# Fitting a minibinder to a DUF2007 surface

The site on the DUF2007 domain-containing protein from Marinitoga posed a problem of mixed chemistry. Methionine, leucine and phenylalanine side chains lay among amides and charged groups, so a binder had to cover nonpolar surface while leaving polar groups with partners or access to water. All structures and binding effects described here, however plausible, were computed rather than measured.

Target sequence, possibly one domain of the protein: MWKILKSHINDFEAQMIKQLLESNGINVLLKAPKEIGIGSEFFGNGTIMNLYVNEEDYNVAKQILENREAE

Starting minibinder, 92 residues: SRKRRAELEAFGRATRRLIRESVAEIAGYEVDSPELELAQYQKILQVLDELAAIIPAFGLLPDVQAGIDRLIAALKAEYGAKAREAQARVNQ

Co-folded model of the target and the binder:
């Protein structure tokens, strides 16, 4: 059901992409990869993320991202 | 279109929320030394710089983008002042 759309991207970029896709009606799941290295034990920002969408939304989501990159 | 504009305004509100929540998460850590306090403020400034670099690629309405730029600038000024004060205490 869930298919990876972007892998190993910056947390803030992932959040912005999630907001963009959700504004287009696409559900998004963000998960940190299990091999995340050492922490930022002071503060948790800058984490690497994987971004997933449902398989049925994958092609539309990919086109939305590609259209933005072409701008 | 009215629908497109409403979506872009909601996206702008979500973006402001992301900025505020990202800062609040760091600012909410309790720290117990001026060195950690300085690191906390410096991390906030770094996060604000990262957001400022990332956000413009997402096609916000121009007036929304301008408001976000002002929000980031205001937060950088606030935490820049805090960082300078914390640095002075570290140097003592």
């Amino acid at each position: 059901m869930w298919k990876i759309l972007k892998s190993h991207i910056n947390d803030f970029e992932a959040q912005m992409i999630k907001q963009l896709l959700e504004s287009n009606g696409i559900n998004v799941l963000l998960k940190a990869p299990k091999e995340i290295g050492i922490g930022s034990e002071f503060f948790g920002n800058g984490t690497i993320m994987n971004l997933y969408v449902n398989e049925e939304d994958y092609n539309v989501a990919k086109q939305i991202l590609e259209n933005r990159e072409a701008e | 279109s009215r629908k497109r504009r409403a979506e872009l305004e909601a996206f702008g509100r979500a973006t402001r929320r992301l900025i505020r929540e990202s800062v609040a998460e760091i600012a909410g850590y309790e720290v117990d030394s001026p060195e950690l306090e300085l690191a906390q403020y410096q991390k906030i400034l770094q996060v604000l710089d990262e957001l400022a670099a990332i956000i413009p690629a997402f096609g916000l309405l121009p007036d929304v983008q301008a408001g976000i730029d002002r929000l980031i600038a205001a937060l950088k000024a606030e935490y820049g002042a805090k960082a300078r004060e914390a640095q002075a205490r570290v140097n003592q």

The binder met the target with two helices and the loop between them. Each variant was made from the best design so far, the incumbent, and compared with it.

## The second helix near target Met16

With binder Thr15 to Ile and Phe58 to Tyr, binding was predicted to deteriorate. Thr15, in the first helix, had rested on target Met16, while Phe58, in the second, had lain against target Met16, Ile17 and Arg68. The variant could not be placed reliably, and this pair alone did not show which substitution was responsible.

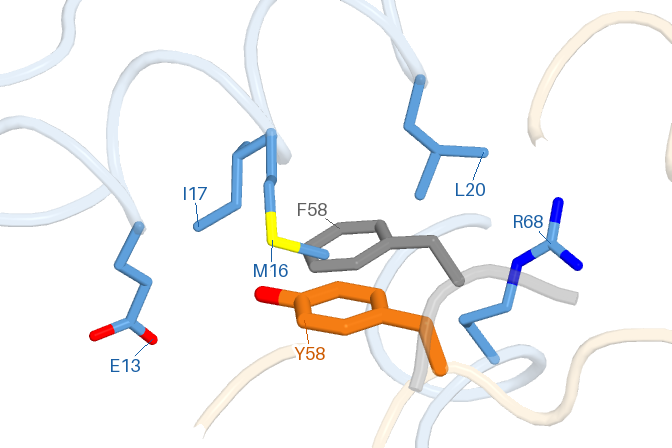
Binder Phe58 to Tyr, with the old side chain gray, the new one orange, and target Glu13, Met16, Ile17, Leu20 and Arg68 blue. These views use one predicted model apiece and draw its polar contacts as dashes; a bond that most other predictions lack is treated as absent in the text.

Binder Glu7 to Ile with Phe58 to Leu led to a predicted affinity loss. Glu7, in the first helix, had made no steady target contact, and the variant had no dependable binding geometry. Leucine may have underfilled the space occupied by the ring, although the lost charge at position 7 could also have mattered.

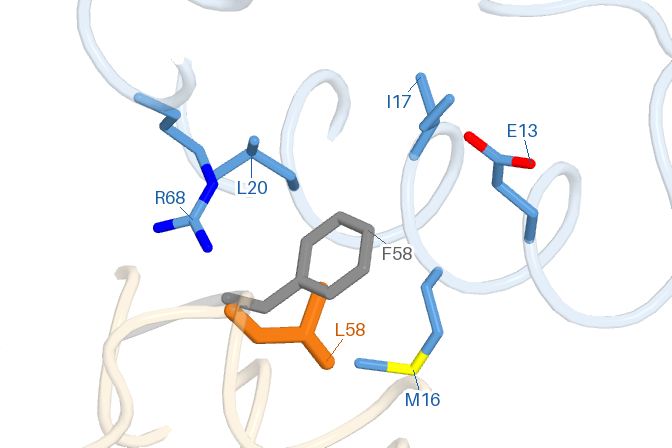
Binder Phe58 to Leu, laid onto the earlier pose beside target Glu13, Met16, Ile17, Leu20 and Arg68.

The expected effect on affinity of binder Phe58 to Tyr alone was detrimental. Tyrosine added only a hydroxyl, yet the complex became uncertain. That polar group may have been hard to accommodate beside target Met16 and Ile17, which could also explain the first variant's result.

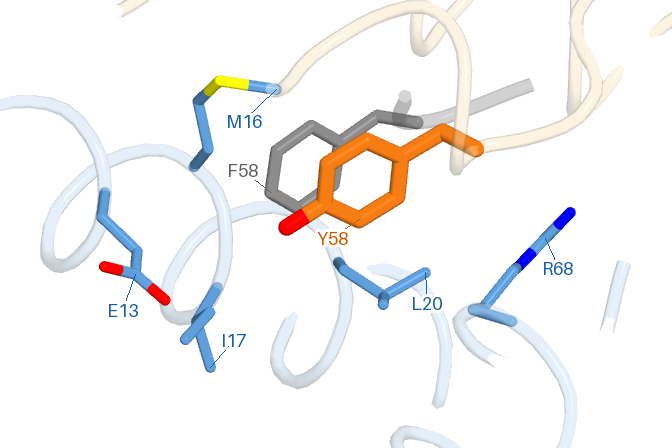
Binder Phe58 to Tyr among target Glu13, Met16, Ile17, Leu20 and Arg68.

## The first helix and the loop region

For the binder Phe11 to Leu variant, modelled binding weakened. The first-helix ring had spanned target Met16, Gln19 and Leu20, and no trustworthy arrangement emerged with leucine. In this background, the smaller side chain probably covered too little of the target helix.

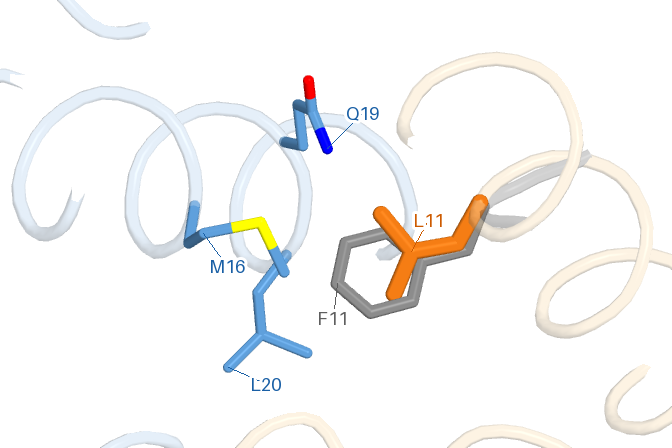
Binder Phe11 to Leu, overlaid on the earlier pose with target Met16, Gln19 and Leu20.

Binder Leu18 to Val gave a predicted loss of affinity. Leu18 had reached from the first helix to target Gln15 and Met16. The new contacts were uncertain, but valine's shorter reach and lower preference for helices offered plausible explanations.

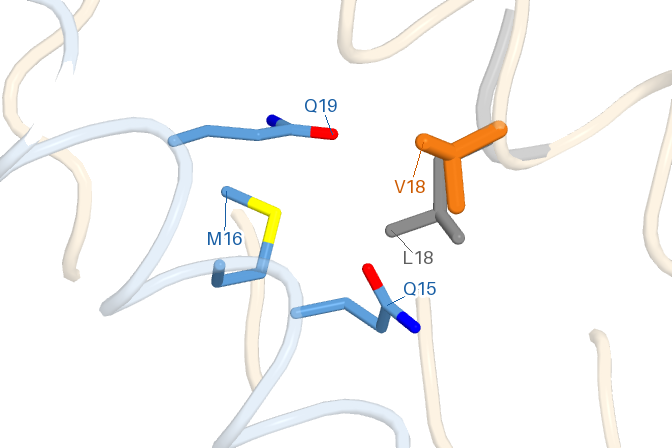
Binder Leu18 to Val, laid onto the earlier pose near target Gln15, Met16 and Gln19.

The computed effect of binder Tyr29 to Val on affinity was unfavorable. This loop tyrosine had leaned on target Phe43, itself in a loop. The variant lacked a well-defined placement, perhaps because valine could not replace the broad contact between two aromatic rings.

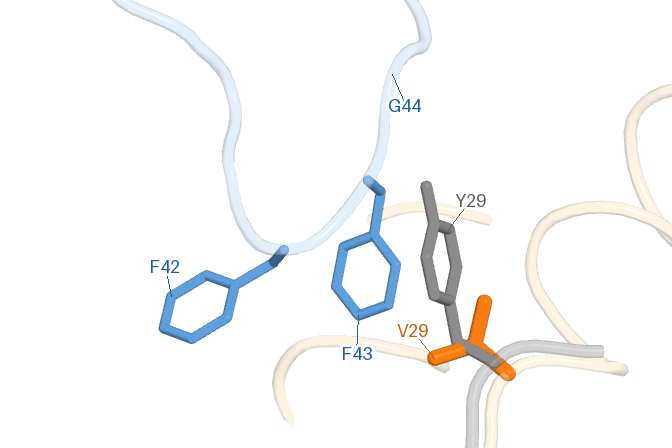
Binder Tyr29 to Val, superimposed on the earlier pose with target Phe42, Phe43 and Gly44.

With binder Leu36 to Trp, binding was expected to worsen. Leu36, in the second helix, had held no consistent contact with the target, and the tryptophan variant could not be positioned with confidence. The contacts did not explain the result.

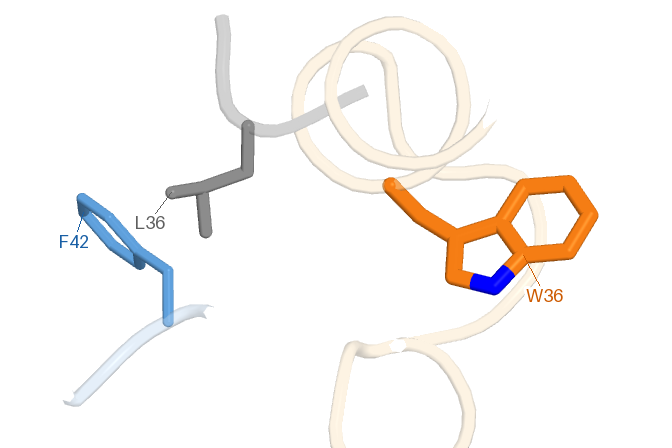
Binder Leu36 to Trp, laid onto the earlier pose beside target Phe42.

Binder Ala14 to Phe brought a predicted affinity gain. Alanine had touched only target Gln19, whereas the ring extended from the first helix across target Gln15, Met16 and Gln19. Covering the methionine and the glutamines' methylene groups apparently outweighed a lost contact between binder Ile54 and target Phe12. This variant became the incumbent.

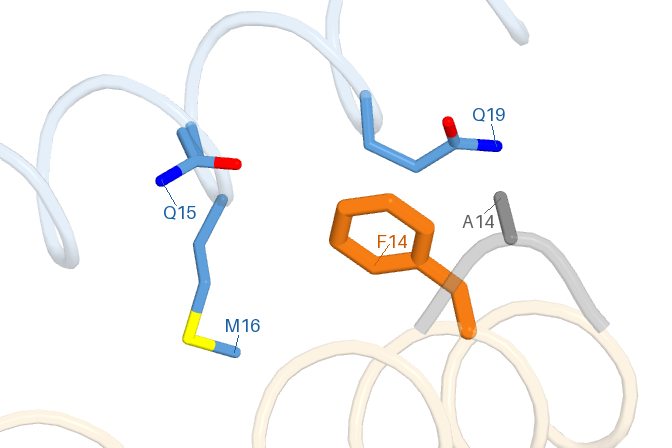
Binder Ala14 to Phe with target Gln15, Met16 and Gln19.

## Both helices around target Phe12 and Met16

The predicted effect of binder Ile54 to Asp on affinity was strongly detrimental. In the incumbent, this second-helix isoleucine had sat against target Asn10 and Glu13. No reliable complex emerged with aspartate, which removed nonpolar bulk and probably brought a negative charge too near target Glu13.

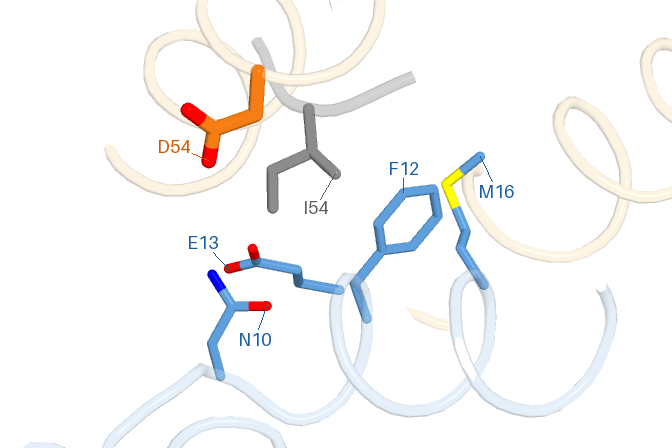
Binder Ile54 to Asp with target Asn10, Phe12, Glu13 and Met16.

For the variant combining binder Phe11 to Leu and Leu51 to Met, modelled binding improved. Leu11 kept target Met16 and Gln19 but gave up Leu20, and Met51, in the second helix, met target Phe12 as leucine had. Binder Leu18, Ile19 and Ile54 gained contact with that ring while Val47 and Glu50 lost it, and binder Lys43 parted from target Asn45.

Flexible methionine may have let the helices settle differently around target Phe12. However, Met51 was never tested alone, and binder Phe14 had arrived since Leu11 was first tried, so neither substitution could take sole credit. Both were carried forward.

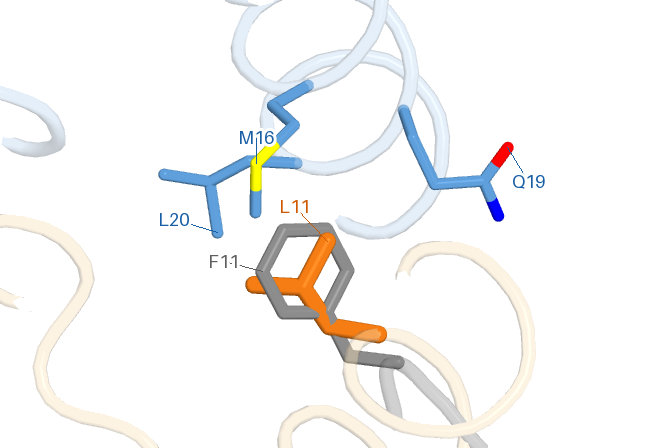
Binder Phe11 to Leu with target Met16, Gln19 and Leu20.

Binder Phe14 to Pro with Ile54 to Phe produced a large predicted affinity loss. Phe14 had covered target Gln15 and Gln19, and Ile54 had fitted against target Asn10, Phe12 and Glu13. The variant's placement was unresolved. Proline removed a ring and may have distorted the first helix, while phenylalanine may have crowded position 54, but their effects could not be separated.

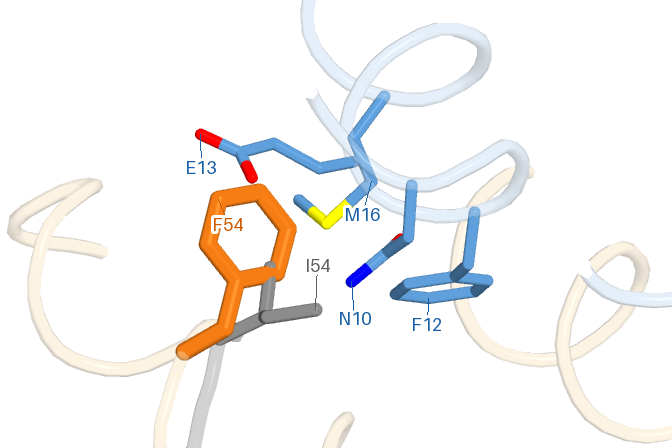
Binder Ile54 to Phe with target Asn10, Phe12, Glu13 and Met16.

## The target's loops and the helix face between them

Little effect on affinity was expected from binder Ile26 to Phe. The first-helix isoleucine had touched target Phe43, but the new ring found no steady partner, and binder Lys43 also lost target Phe43. These contacts seemed to contribute little, and the incumbent stayed.

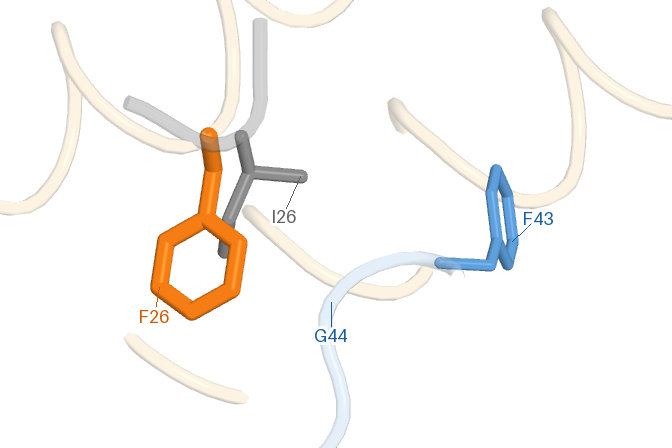
Binder Ile26 to Phe near target Phe43 and Gly44.

For the binder Ala57 to Lys variant, predicted binding persisted about unchanged. A backbone hydrogen bond from this second-helix position to target Arg68 gave way to a salt bridge with target Glu13, which binder Phe58 now also touched. One polar interaction may simply have offset the other, and Ala57 was retained.

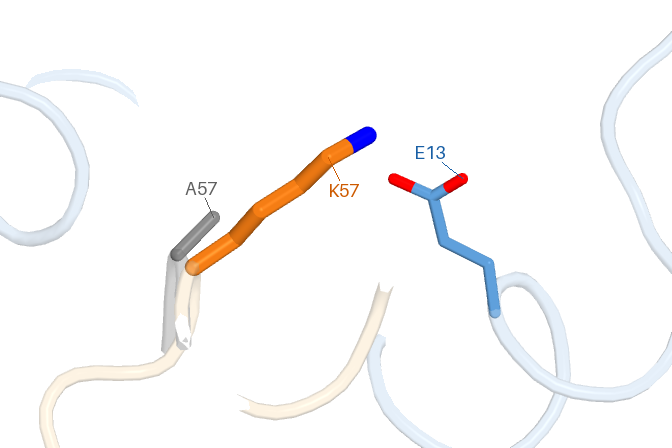
Binder Ala57 to Lys beside target Glu13.

Binder Leu11 to Ser with Gln40 to Trp led to a steep loss in computed affinity. Leu11 had covered target Met16 and Gln19, and Gln40, in the second helix, had adjoined target Phe43. Neither replacement held a steady contact, and binder Tyr29 and Val31 also lost target Phe43. Serine was probably too small and polar, and tryptophan perhaps too bulky, though either could have dominated.

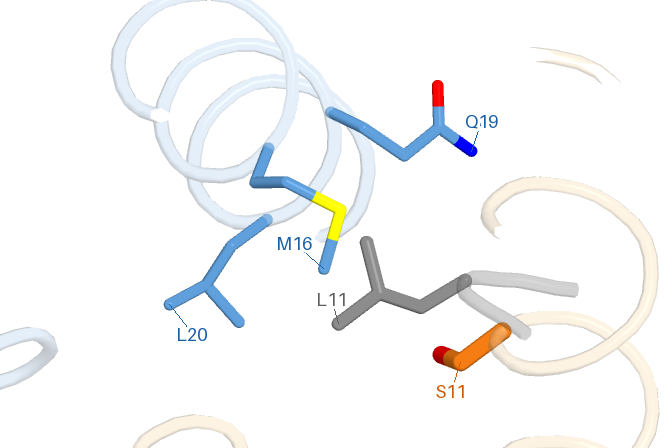
Binder Leu11 to Ser with target Met16, Gln19 and Leu20.

The predicted effect of binder Leu8 to Asp on affinity was beneficial. Leucine, early in the first helix, had lacked a steady partner, whereas aspartate formed a salt bridge with target Arg68. Binder Glu7 gained contact with target Leu20, and binder Arg4 came against target Arg68 despite their like charges. The new carboxylate may have eased that repulsion while securing this end of the helix. Asp8 was carried forward.

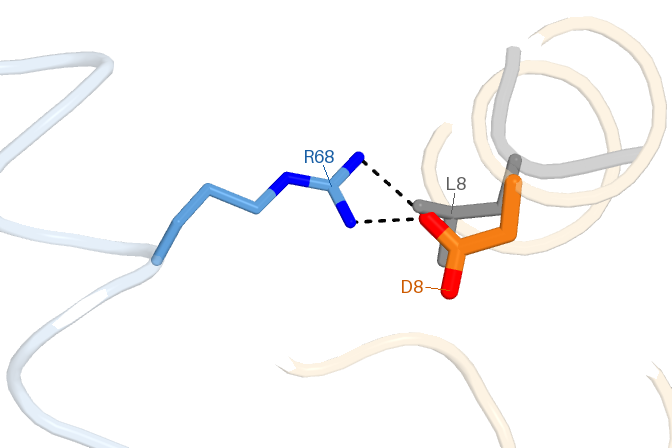
Binder Leu8 to Asp beside target Arg68.

With binder Ile55 to Pro, binding was expected to remain about the same. Proline kept the contacts with target Phe12 and Met16, while binder Thr15 gained target Phe12 and binder Val31 lost target Phe43. Proline often disrupts helices, but its nonpolar ring appeared to be tolerated at this point in the second helix. The incumbent kept Ile55.

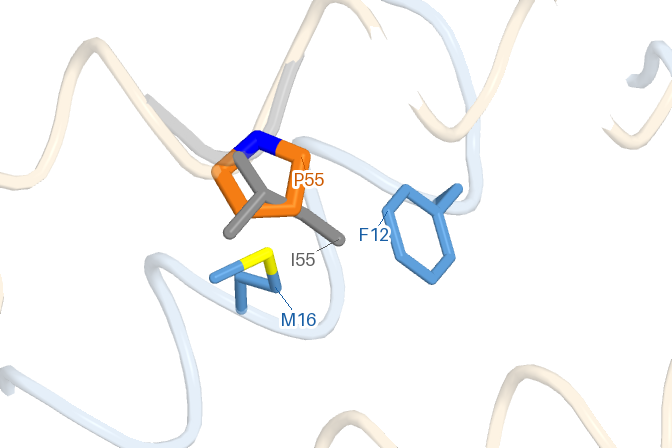
Binder Ile55 to Pro with target Phe12 and Met16.

## The whole interface

The best design combined Leu8 to Asp, Phe11 to Leu, Ala14 to Phe and Leu51 to Met. It was predicted to bind far better than the start, with a confidently modelled interface.

Final sequence: SRKRRAEDEALGRFTRRLIRESVAEIAGYEVDSPELELAQYQKILQVLDEMAAIIPAFGLLPDVQAGIDRLIAALKAEYGAKAREAQARVNQ

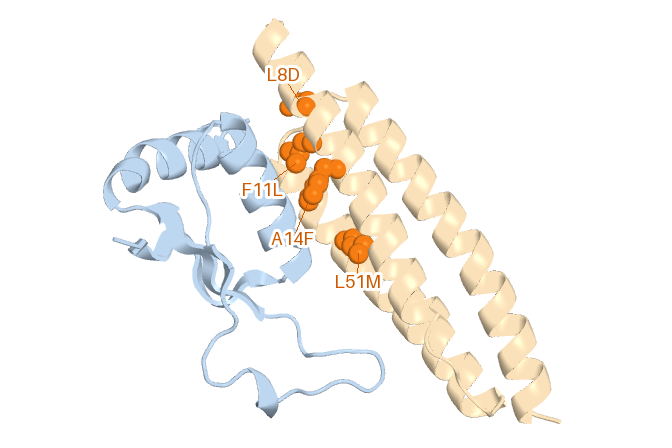
The final complex, with the target pale blue, the binder pale orange and side chains that differ from the start as orange spheres.

The predictions favored nonpolar cover over target Phe12, Met16 and the neighboring glutamines. On the binder, that meant phenylalanine at 14 and 58, leucine at 18, isoleucine at 54 and a nonpolar residue at 55. Leucine served at 11 when accompanied by Phe14 and Met51. At the edges, the predictions favored binder Tyr29 against target Phe43 and an aspartate at binder position 8 facing target Arg68.

They argued against a hydroxyl on the ring at binder position 58, an acid at 54, valine at 18 or 29, and tryptophan at 36. Proline at 14, phenylalanine at 54, serine at 11 and tryptophan at 40 appeared only in pairs, but the large predicted losses made each worth treating with caution.